The surface this nanobody covers on its target, a glutaredoxin from Erysipelothrix, is a patch where helix meets loop, part greasy and part positively charged. Glutaredoxins are small proteins that carry out thiol–disulfide chemistry.

Target sequence: MTKIMMLTQDNCPKCMALKNYLELGLRNKYAEHIEVVKREDDPERFKSIALEHGIMATPVLIGGGEVLVDTNPSKVNAFFEKII

Starting nanobody sequence: DVQLVESGGGLVQPGGSLRLSCAYSGSTSGINMMDWYRQAPGKERELVAGIMIINTNSADSTNYADSVKGRFTISRDSAKNTVYLQMNSLKPEDTAVYYCNALNPSPEDKGDYWGQGTQVTVSS

The two are predicted to dock like this:
């Protein structure tokens, strides 16, 4: 099963928007493909992934050899359709 | 290379306040996260508060451990290359060495950088 990492954190409006789109807009269609890595819950893993992939901000989706930093609905749809 | 120096620790009574400072220097332009961690004797190091720059036009995003929410405030003065931790309503369980941490994911100075720590003791 292909897994997509979502790097996220609290007090992040774009993180909340992405979460809401995945849950409500997409009705959790991809939920079982997503591993959430939250800065507050696992800071060492978050930092390791950020260093590996050069992540400068949240949220991001990582998978299939790709990193999506502009997580608007259209690009999110294209990202999952390409990889899943 | 990035260097971090913490200051402002000391002995304070319960209910008191301290402000910690973390001065950062060197190749600092790629830093996008700055955190305060603490470590009490015999315990694992834990995240206390953090600042992340989300994009070039946004205010800094701040995060806090549940144990310090409402009591601690992290802030940044980019003109002085300094991050602060304002600690109010201090409790004995806040006693620890406090460490400043900076993450630089950019290729030029990629790294997870740490200061040497400053002691905070909350005791009667």
């Amino acid at each position: 099963m292909t897994k997509i990492m979502m790097l996220t954190q609290d007090n992040c409006p774009k993180c909340m928007a992405l979460k809401n789109y995945l849950e409500l807009g997409l009705r959790n269609k991809y939920a079982e493909h997503i591993e959430v890595v939250k800065r507050e819950d696992d800071p060492e893993r978050f930092k390791s992934i950020a260093l590996e992939h050069g992540i400068m901000a949240t949220p991001v989706l990582i998978g299939g050899g790709e990193v999506l930093v502009d997580t608007n609905p259209s690009k999110v749809n294209a990202f999952f359709e390409k990889i899943i | 290379d990035v260097q971090l120096v913490e200051s402002g620790g000391g002995l304070v009574q319960p209910g008191g306040s301290l402000r910690l400072s973390c001065a950062y220097s060197g190749s600092t332009s790629g830093i996008n996260m700055m955190d305060w961690y603490r470590q009490a004797p015999g315990k694992e190091r834990e995240l206390v508060a953090g600042i992340m720059i989300i994009n070039t036009n946004s205010a800094d995003s701040t995060n806090y451990a549940d144990s310090v929410k409402g009591r601690f405030t992290i802030s940044r003065d980019s003109a002085k290359n300094t991050v602060y931790l304002q600690m109010n309503s201090l409790k004995p369980e806040d006693t620890a060495v406090y460490y400043c941490n900076a993450l630089n994911p950019s290729p030029e100075d990629k790294g997870d950088y740490w200061g040497q720590g400053t002691q905070v003791t909350v005791s009667s």

Residues are numbered sequentially along each chain. On the target, the helices offer Pro43, Glu44, Phe46, Lys47, Ala50 and Leu51, while the loops offer Gln9 to Asn11, Arg39, Glu40 and Gly54 to Thr58. The binder meets them mostly with CDR1 and CDR3. Its Asp35 pairs with target Arg39, its Asp112 pairs with target Lys47, and its Leu103 rests against target Lys47 and Leu51.

Every structure and every effect described here is calculated, the effects from scores of the modelled interface, and nothing has been measured at the bench. Each candidate is compared with the current lead, and replaces it only if its predicted binding is better.

## Candidate 1: Asn32Tyr + Asn101Glu + Pro105Asn

In the starting design, CDR1 Asn32 sits against target Met56, and its side chain hydrogen-bonds to the backbone of Ile55 and Met56. In CDR3, Asn101 hydrogen-bonds to target Lys47, and Pro105 lies on Gly54 and Met56.

What this trio does, basically, is reduce predicted binding. The lead stays as it was. The model gives no reliable placement for the new side chains, so neither the cause nor the mutation responsible can be singled out.

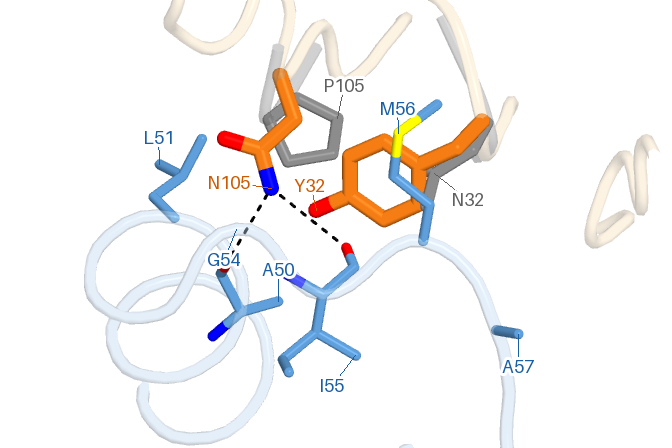
Asn32Tyr and Pro105Asn beside target Ala50, Leu51 and Gly54 to Ala57, with old side chains in gray, new ones in orange and target residues in blue. Only one of the repeated predictions is pictured each time, with dashes for its possible hydrogen bonds; some don't hold up in repeat predictions, and the text doesn't count them.

## Candidate 2: Asp35Glu + Ile51Leu + Asn104Ser

CDR1 Asp35 forms a salt bridge with target Arg39. CDR2 Ile51 only grazes that same arginine, and CDR3 Asn104 has a similarly light contact with target Leu51.

If we introduce these three mutations, what we will see is looser predicted binding, and the lead is kept. Glu keeps the negative charge of Asp but is longer, which may disturb the pairing with Arg39. The modelled pose is too uncertain to confirm this, and the other two changes may contribute.

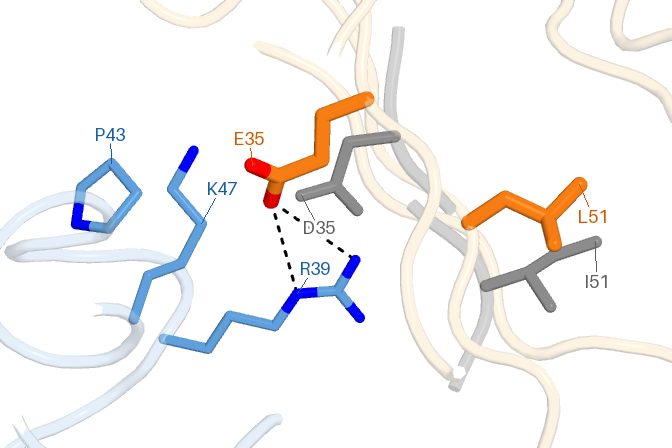
Asp35Glu and Ile51Leu beside target Arg39, Pro43 and Lys47.

## Candidate 3: Asp35Gln + Ile51Gln + Gly111Tyr

Asp35 and Ile51 are again the residues near target Arg39, one by salt bridge and one by slight contact. Gly111, in CDR3, lies at the edge of target Leu51.

Asp35Gln + Ile51Gln + Gly111Tyr makes predicted binding much weaker, so none of it is carried forward. No trustworthy pose emerges. Gln is neutral and cannot form a salt bridge with Arg39, a likely part of the loss, though the bulky Tyr arrives at the same time.

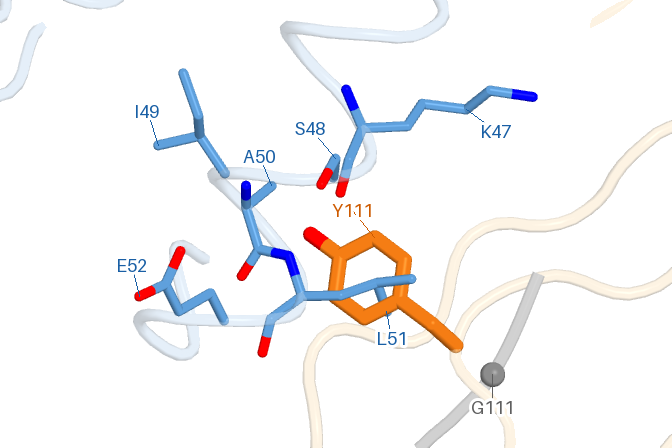
Gly111Tyr, laid onto the earlier design's pose, beside target Lys47 to Glu52.

## Candidate 4: Met33Phe

CDR1 Met33 rests on target Arg39 and Phe46, between a charged side chain and an aromatic one.

What Met33Phe does, basically, is boost predicted binding, and it becomes the current lead. Phe33 keeps both contacts and adds Met56 and Ala57, while binder Ser61 gains a hydrogen bond to target Gln9. The likely reason is that a flat aromatic ring suits this mostly greasy spot and covers more of it.

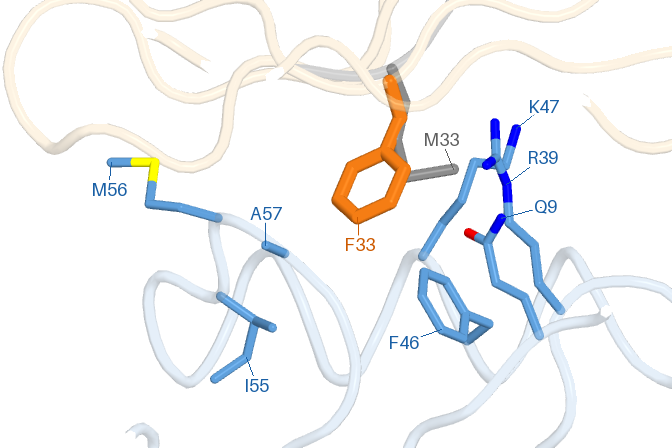
Met33Phe beside target Gln9, Arg39, Phe46, Lys47 and Ile55 to Ala57.

## Candidate 5: Phe33Val

The lead's Phe33 now touches target Arg39, Phe46, Met56 and Ala57. Val is also hydrophobic, but smaller and not aromatic.

If we introduce Phe33Val, what we will see is far looser predicted binding, and Phe33 stays. The new side chain has no dependable modelled position. Val probably leaves part of the surface uncovered that the ring had filled.

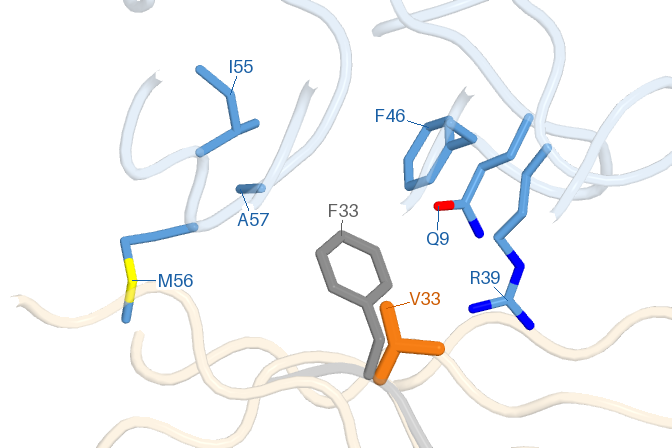
Phe33Val beside target Gln9, Arg39, Phe46 and Ile55 to Ala57.

## Candidate 6: Lys110Gln

CDR3 Lys110 lies against target Leu51, and its side chain hydrogen-bonds to that residue's backbone.

Lys110Gln makes predicted binding no different, and the lead keeps its Lys. Gln110 retains both contacts. Elsewhere, Pro105 gains target Ala50, while Asp112 moves away from Glu44 and loses its packing against Lys47. The positive charge at 110 seems dispensable, presumably because a polar Gln can make the same hydrogen bond.

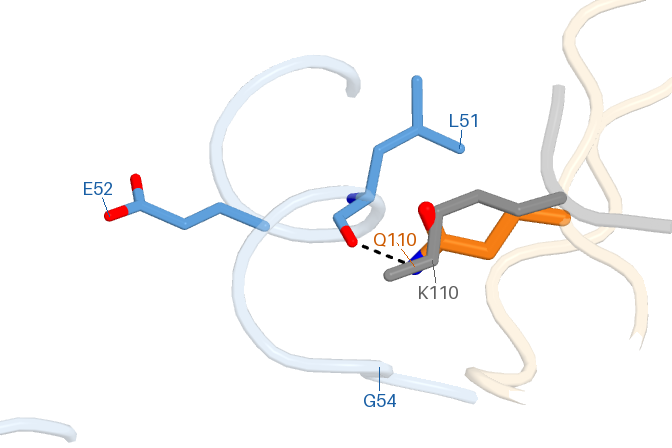
Lys110Gln beside target Leu51, Glu52 and Gly54.

## Candidate 7: Phe33Ala

This mutation returns to Phe33 and its contacts with target Arg39, Phe46, Met56 and Ala57, cutting the side chain back to a single methyl group.

What Phe33Ala does, basically, is sharply reduce predicted binding. Phe33 remains in the lead. The pose is again unreliable, but the result is in keeping with Val at this position: small side chains probably cover too little here.

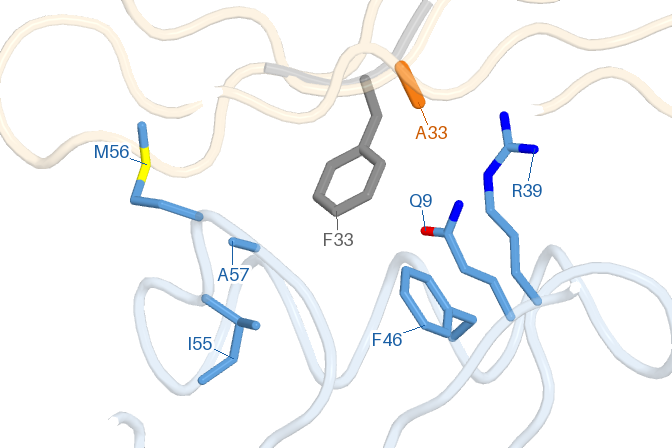
Phe33Ala beside target Gln9, Arg39, Phe46 and Ile55 to Ala57.

## Candidate 8: Asn32Ala + Asn104Asp + Ser106Gly

In the lead, Asn32 touches target Met56 and hydrogen-bonds to its backbone. In CDR3, Asn104 skims Leu51 and Ser106 skims Met56.

If we introduce these three mutations, what we will see is tighter predicted binding, and all three join the lead. Ala32 loses the hydrogen bond but still sits on Met56, and the contacts at 104 and 106 stay slight. Binder Asn63 gains a hydrogen bond to target Arg39. A small nonpolar Ala may suit greasy Met56, but the gain belongs to the group.

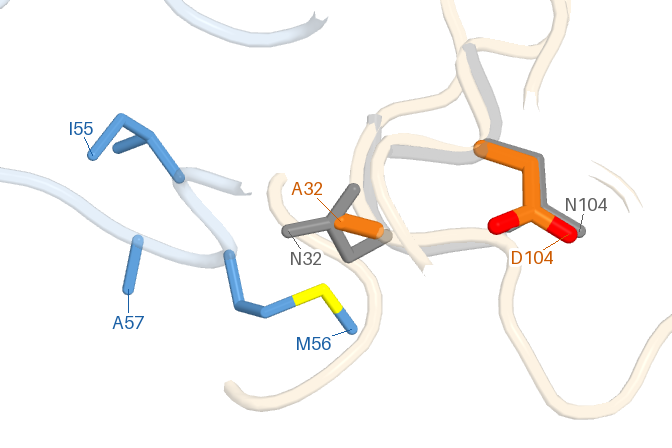
Asn32Ala and Asn104Asp beside target Ile55, Met56 and Ala57.

## Candidate 9: Pro105Val

CDR3 Pro105 lies across target Gly54, Ile55 and Met56. Val is similar in size and also hydrophobic, but lacks the ring that stiffens Pro.

Pro105Val makes predicted binding weaker, so Pro105 is kept. Val105 actually touches more, adding target Ala50 and Leu51, while framework Tyr37 comes off Pro43. The contacts at 105 don't explain the drop; losing the rigidity of Pro in this loop is one possibility.

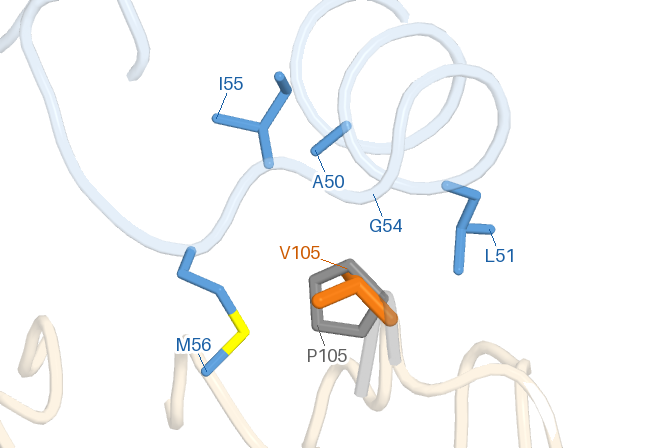
Pro105Val beside target Ala50, Leu51 and Gly54 to Met56.

## Candidate 10: Asn101Phe

CDR3 Asn101 hydrogen-bonds to target Lys47. Phe would put a large aromatic ring in its place.

What Asn101Phe does, basically, is greatly reduce predicted binding, and Asn101 stays in the lead. Phe101 rests on Lys47 but has no polar group to hydrogen-bond with it, which is the likeliest reason. The hydrogen bond from Asn63 to target Arg39 also disappears, and Asp112 is no longer close to Glu44.

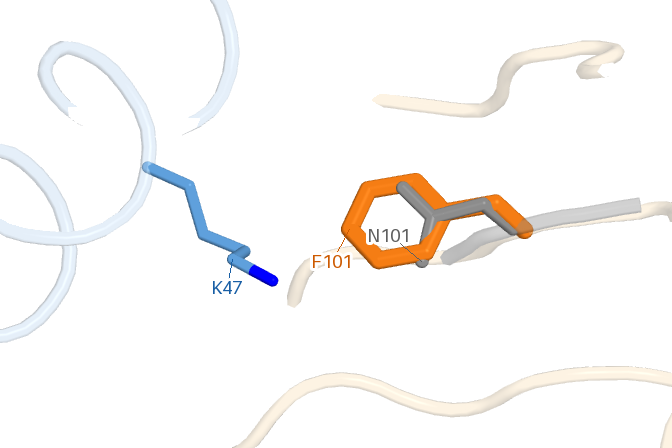
Asn101Phe beside target Lys47.

## Candidate 11: Asn55Val + Pro105Gly + Asp109Arg

CDR2 Asn55 and CDR3 Asp109 have no lasting contact with the target. Pro105 covers Gly54, Ile55 and Met56.

If we introduce this trio, what we will see is far looser predicted binding, and the lead is unchanged. Gly105 retains only a trace of contact with Gly54, and Lys110 loses its hydrogen bond to the backbone of Leu51. Having no side chain, Gly probably leaves the greasy loop bare, though the other two mutations can't be cleared.

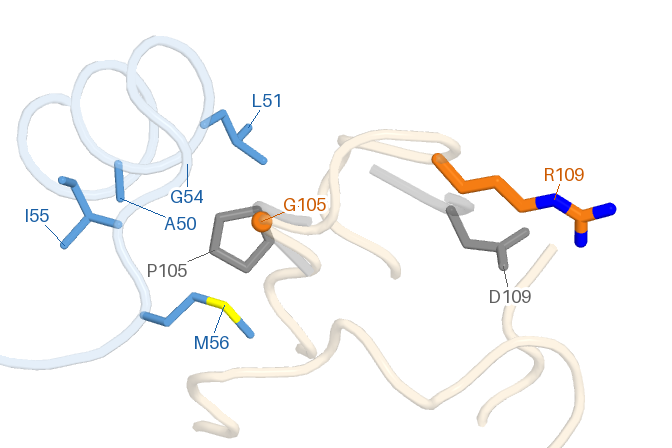
Pro105Gly and Asp109Arg beside target Ala50, Leu51 and Gly54 to Met56.

## Candidate 12: Gly30Phe + Asn101Gln + Gly111Phe

CDR1 Gly30 is at the fringe of target Met56, Asn101 hydrogen-bonds to Lys47, and Gly111 is at the fringe of Leu51.

Gly30Phe + Asn101Gln + Gly111Phe makes predicted binding much weaker, and the lead stands. Gln101 hardly meets Lys47, and neither new Phe gains a firm contact. Pro105 picks up Leu51, but Tyr37 leaves Pro43, and Asp112 loses its packing on Lys47 and its closeness to Glu44. Gln has the same polar group as Asn on a longer chain, so length may matter at 101, but the effects are not separated.

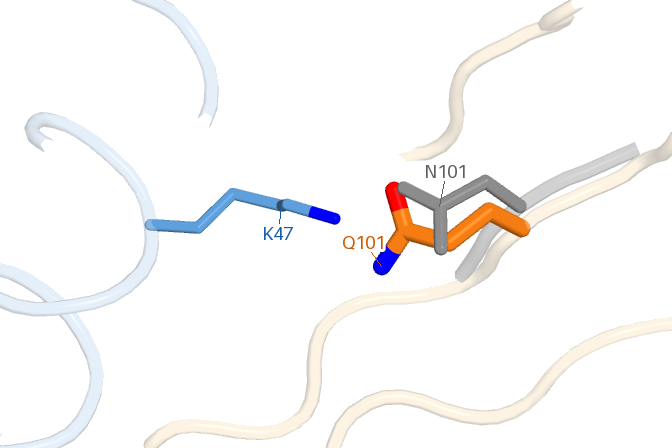
Asn101Gln beside target Lys47.

## Candidate 13: Ile54Asp + Asp109Gly

Neither CDR2 Ile54 nor CDR3 Asp109 has a lasting contact with the target. One mutation adds a negative charge and the other removes one.

What this pair does, basically, is boost predicted binding, and both mutations enter the lead. Asp54 and Gly109 make no steady contact either, so the interface doesn't explain the gain, and it can't be divided between them.

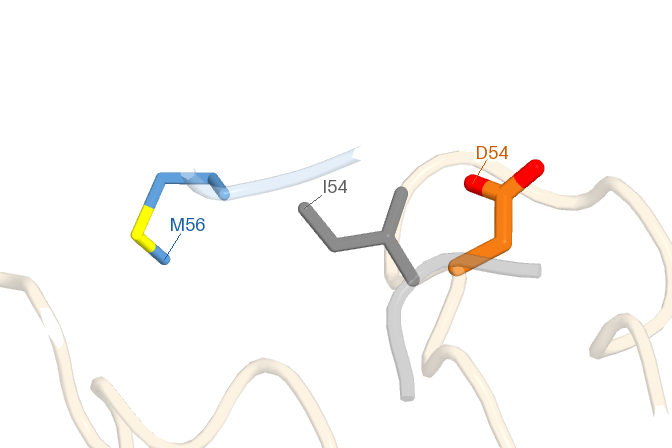
Ile54Asp beside target Met56.

## Candidate 14: Leu103Ile

CDR3 Leu103 sits on target Lys47 and Leu51. Ile has the same size and greasiness, but branches differently.

If we introduce Leu103Ile, what we will see is looser predicted binding, and Leu103 is kept. Ile103 touches the same two residues. The backbone of Ile51 gains a hydrogen bond to target Arg39, while Asn63 loses its own. With size and polarity matched, side-chain shape is the likeliest difference.

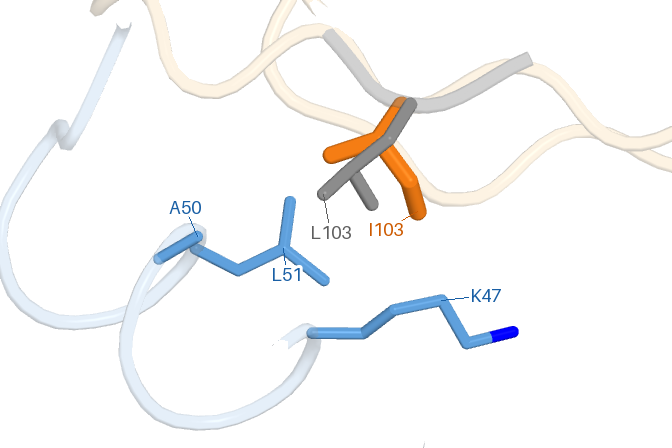
Leu103Ile beside target Lys47, Ala50 and Leu51.

## Candidate 15: Ala32Asn + Asp104Asn + Pro105Thr

Ala32 rests on target Met56, Asp104 skims Leu51, and Pro105 covers Gly54 to Met56. The first two mutations restore starting residues.

Ala32Asn + Asp104Asn + Pro105Thr makes predicted binding weaker, so the lead keeps its own residues. Asn32 still touches Met56. Thr105 gives up Met56 but reaches Ala50 and Leu51, and its side chain hydrogen-bonds to the backbone of Ile55. The backbones of Met34 and Ile51 gain hydrogen bonds to Arg39, while Asn63 loses one. These mixed contacts don't explain the result.

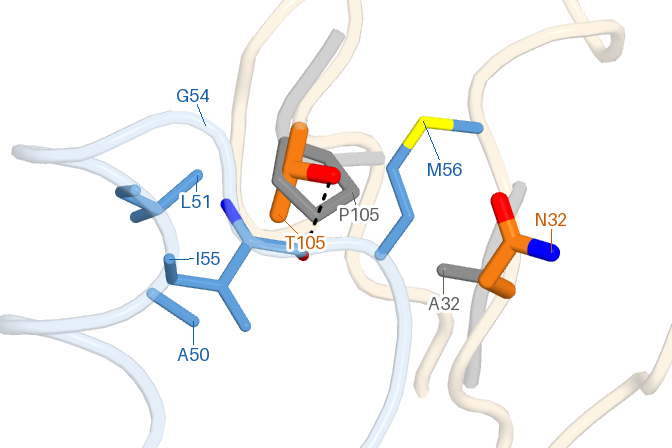
Ala32Asn and Pro105Thr beside target Ala50, Leu51 and Gly54 to Met56.

## Candidate 16: Leu103Phe

Leu103, resting on target Lys47 and Leu51, is now exchanged for a larger, aromatic side chain.

What Leu103Phe does, basically, is greatly reduce predicted binding, and Leu103 stays. Phe103 adds contact with Ala50, and Tyr37 trades its contact with Pro43 for a hydrogen bond to Lys47. Lys110, however, loses its hydrogen bond to the backbone of Leu51. The ring is probably too bulky here and displaces its neighbors.

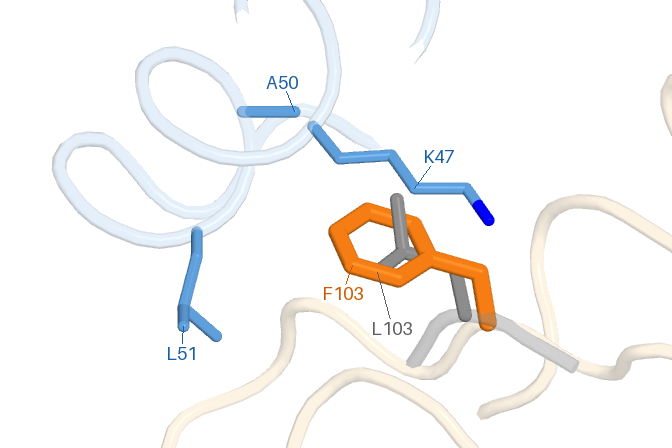
Leu103Phe beside target Lys47, Ala50 and Leu51.

## Candidate 17: Asp35Gly

Asp35 holds the salt bridge to target Arg39. Gly removes the side chain altogether.

If we introduce Asp35Gly, what we will see is far looser predicted binding, and Asp35 remains. The pose can't be relied on, but Gly has no charge to offer, so the loss of the salt bridge is the natural explanation.

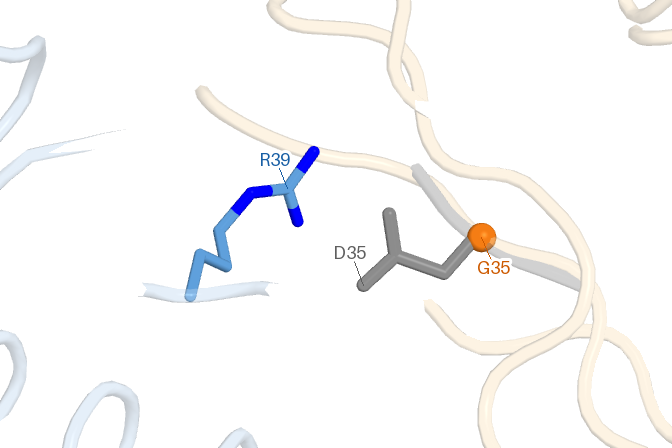
Asp35Gly, laid onto the earlier design's pose, beside target Arg39.

## Candidate 18: Pro105Ala + Asp112Gly

Pro105 covers target Gly54, Ile55 and Met56. Asp112 forms a salt bridge with Lys47 and packs against it, despite lying close to the like-charged Glu44.

Pro105Ala + Asp112Gly makes predicted binding much weaker, and neither mutation is kept. Ala105 touches only Gly54, and Gly112 touches nothing steadily. Asn63 also loses its hydrogen bonds to Arg39 and Glu40. Lost coverage and a lost salt bridge both plausibly contribute, in unknown shares.

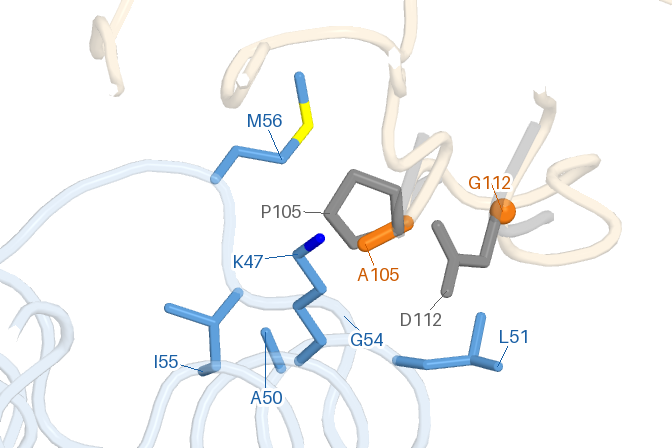
Pro105Ala and Asp112Gly beside target Lys47, Ala50, Leu51 and Gly54 to Met56.

## Candidate 19: Phe33Leu + Asp35Glu + Asp104Phe

Phe33 rests on target Arg39, Phe46 and Met56, Asp35 pairs with Arg39, and Asp104 skims Leu51.

What this trio does, basically, is greatly reduce predicted binding, and the lead is unchanged. Leu33 touches Arg39 and Lys47 but no longer Phe46 or Met56. Glu35 pairs with Lys47 instead of Arg39, and Phe104 still only skims Leu51. The longer Glu probably favors a different partner, leaving Arg39 unpaired, but the three effects are entangled.

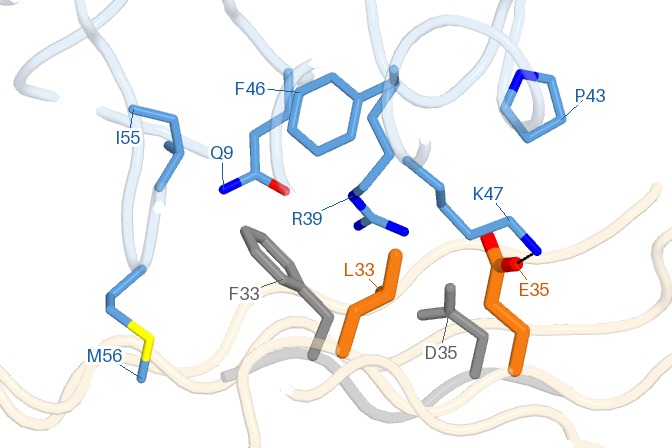
Phe33Leu and Asp35Glu beside target Gln9, Arg39, Pro43, Phe46, Lys47, Ile55 and Met56.

## The best design overall

The best design is the lead formed at candidate 13. It carries Asn32Ala, Met33Phe, Ile54Asp, Asn104Asp, Ser106Gly and Asp109Gly, and its predicted binding is far stronger than that of the starting nanobody.

Final nanobody sequence: DVQLVESGGGLVQPGGSLRLSCAYSGSTSGIAFMDWYRQAPGKERELVAGIMIDNTNSADSTNYADSVKGRFTISRDSAKNTVYLQMNSLKPEDTAVYYCNALDPGPEGKGDYWGQGTQVTVSS

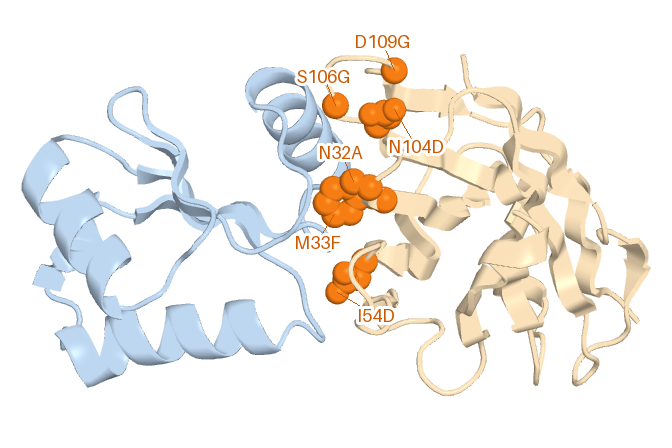
The whole final complex, with the target in pale blue, the binder in pale orange and the side chains that differ from the start as orange spheres.

## What this target wants from a binder

The predictions favor an aromatic side chain at 33, against target Arg39, Phe46 and Met56. Phe is favored over Met, and strongly over Val and Ala; Leu also fares badly, though only in company. Next to it, they favor Asp at 35 to pair with Arg39. Gly alone is very costly, and the groups containing Glu or Gln all lose.

In CDR3, they favor a short polar Asn at 101 for Lys47, and Leu at 103, where both Ile and the bulkier Phe do worse. Pro is favored at 105 over Val, and every group that replaces it also loses. A negative charge at 112 appears useful for Lys47, though its removal was tried only alongside a change at 105. At 110, either Lys or Gln serves.

Small Ala at 32 is acceptable, and Asp at 54 with Gly at 109 looks favorable, but these rest on grouped mutations. What the predictions advise against is trimming the side chain at 33, giving up the charge that faces Arg39, and counting contacts as proof of a better fit: Val105 and Phe103 both touch more of the target, yet are predicted to bind less well.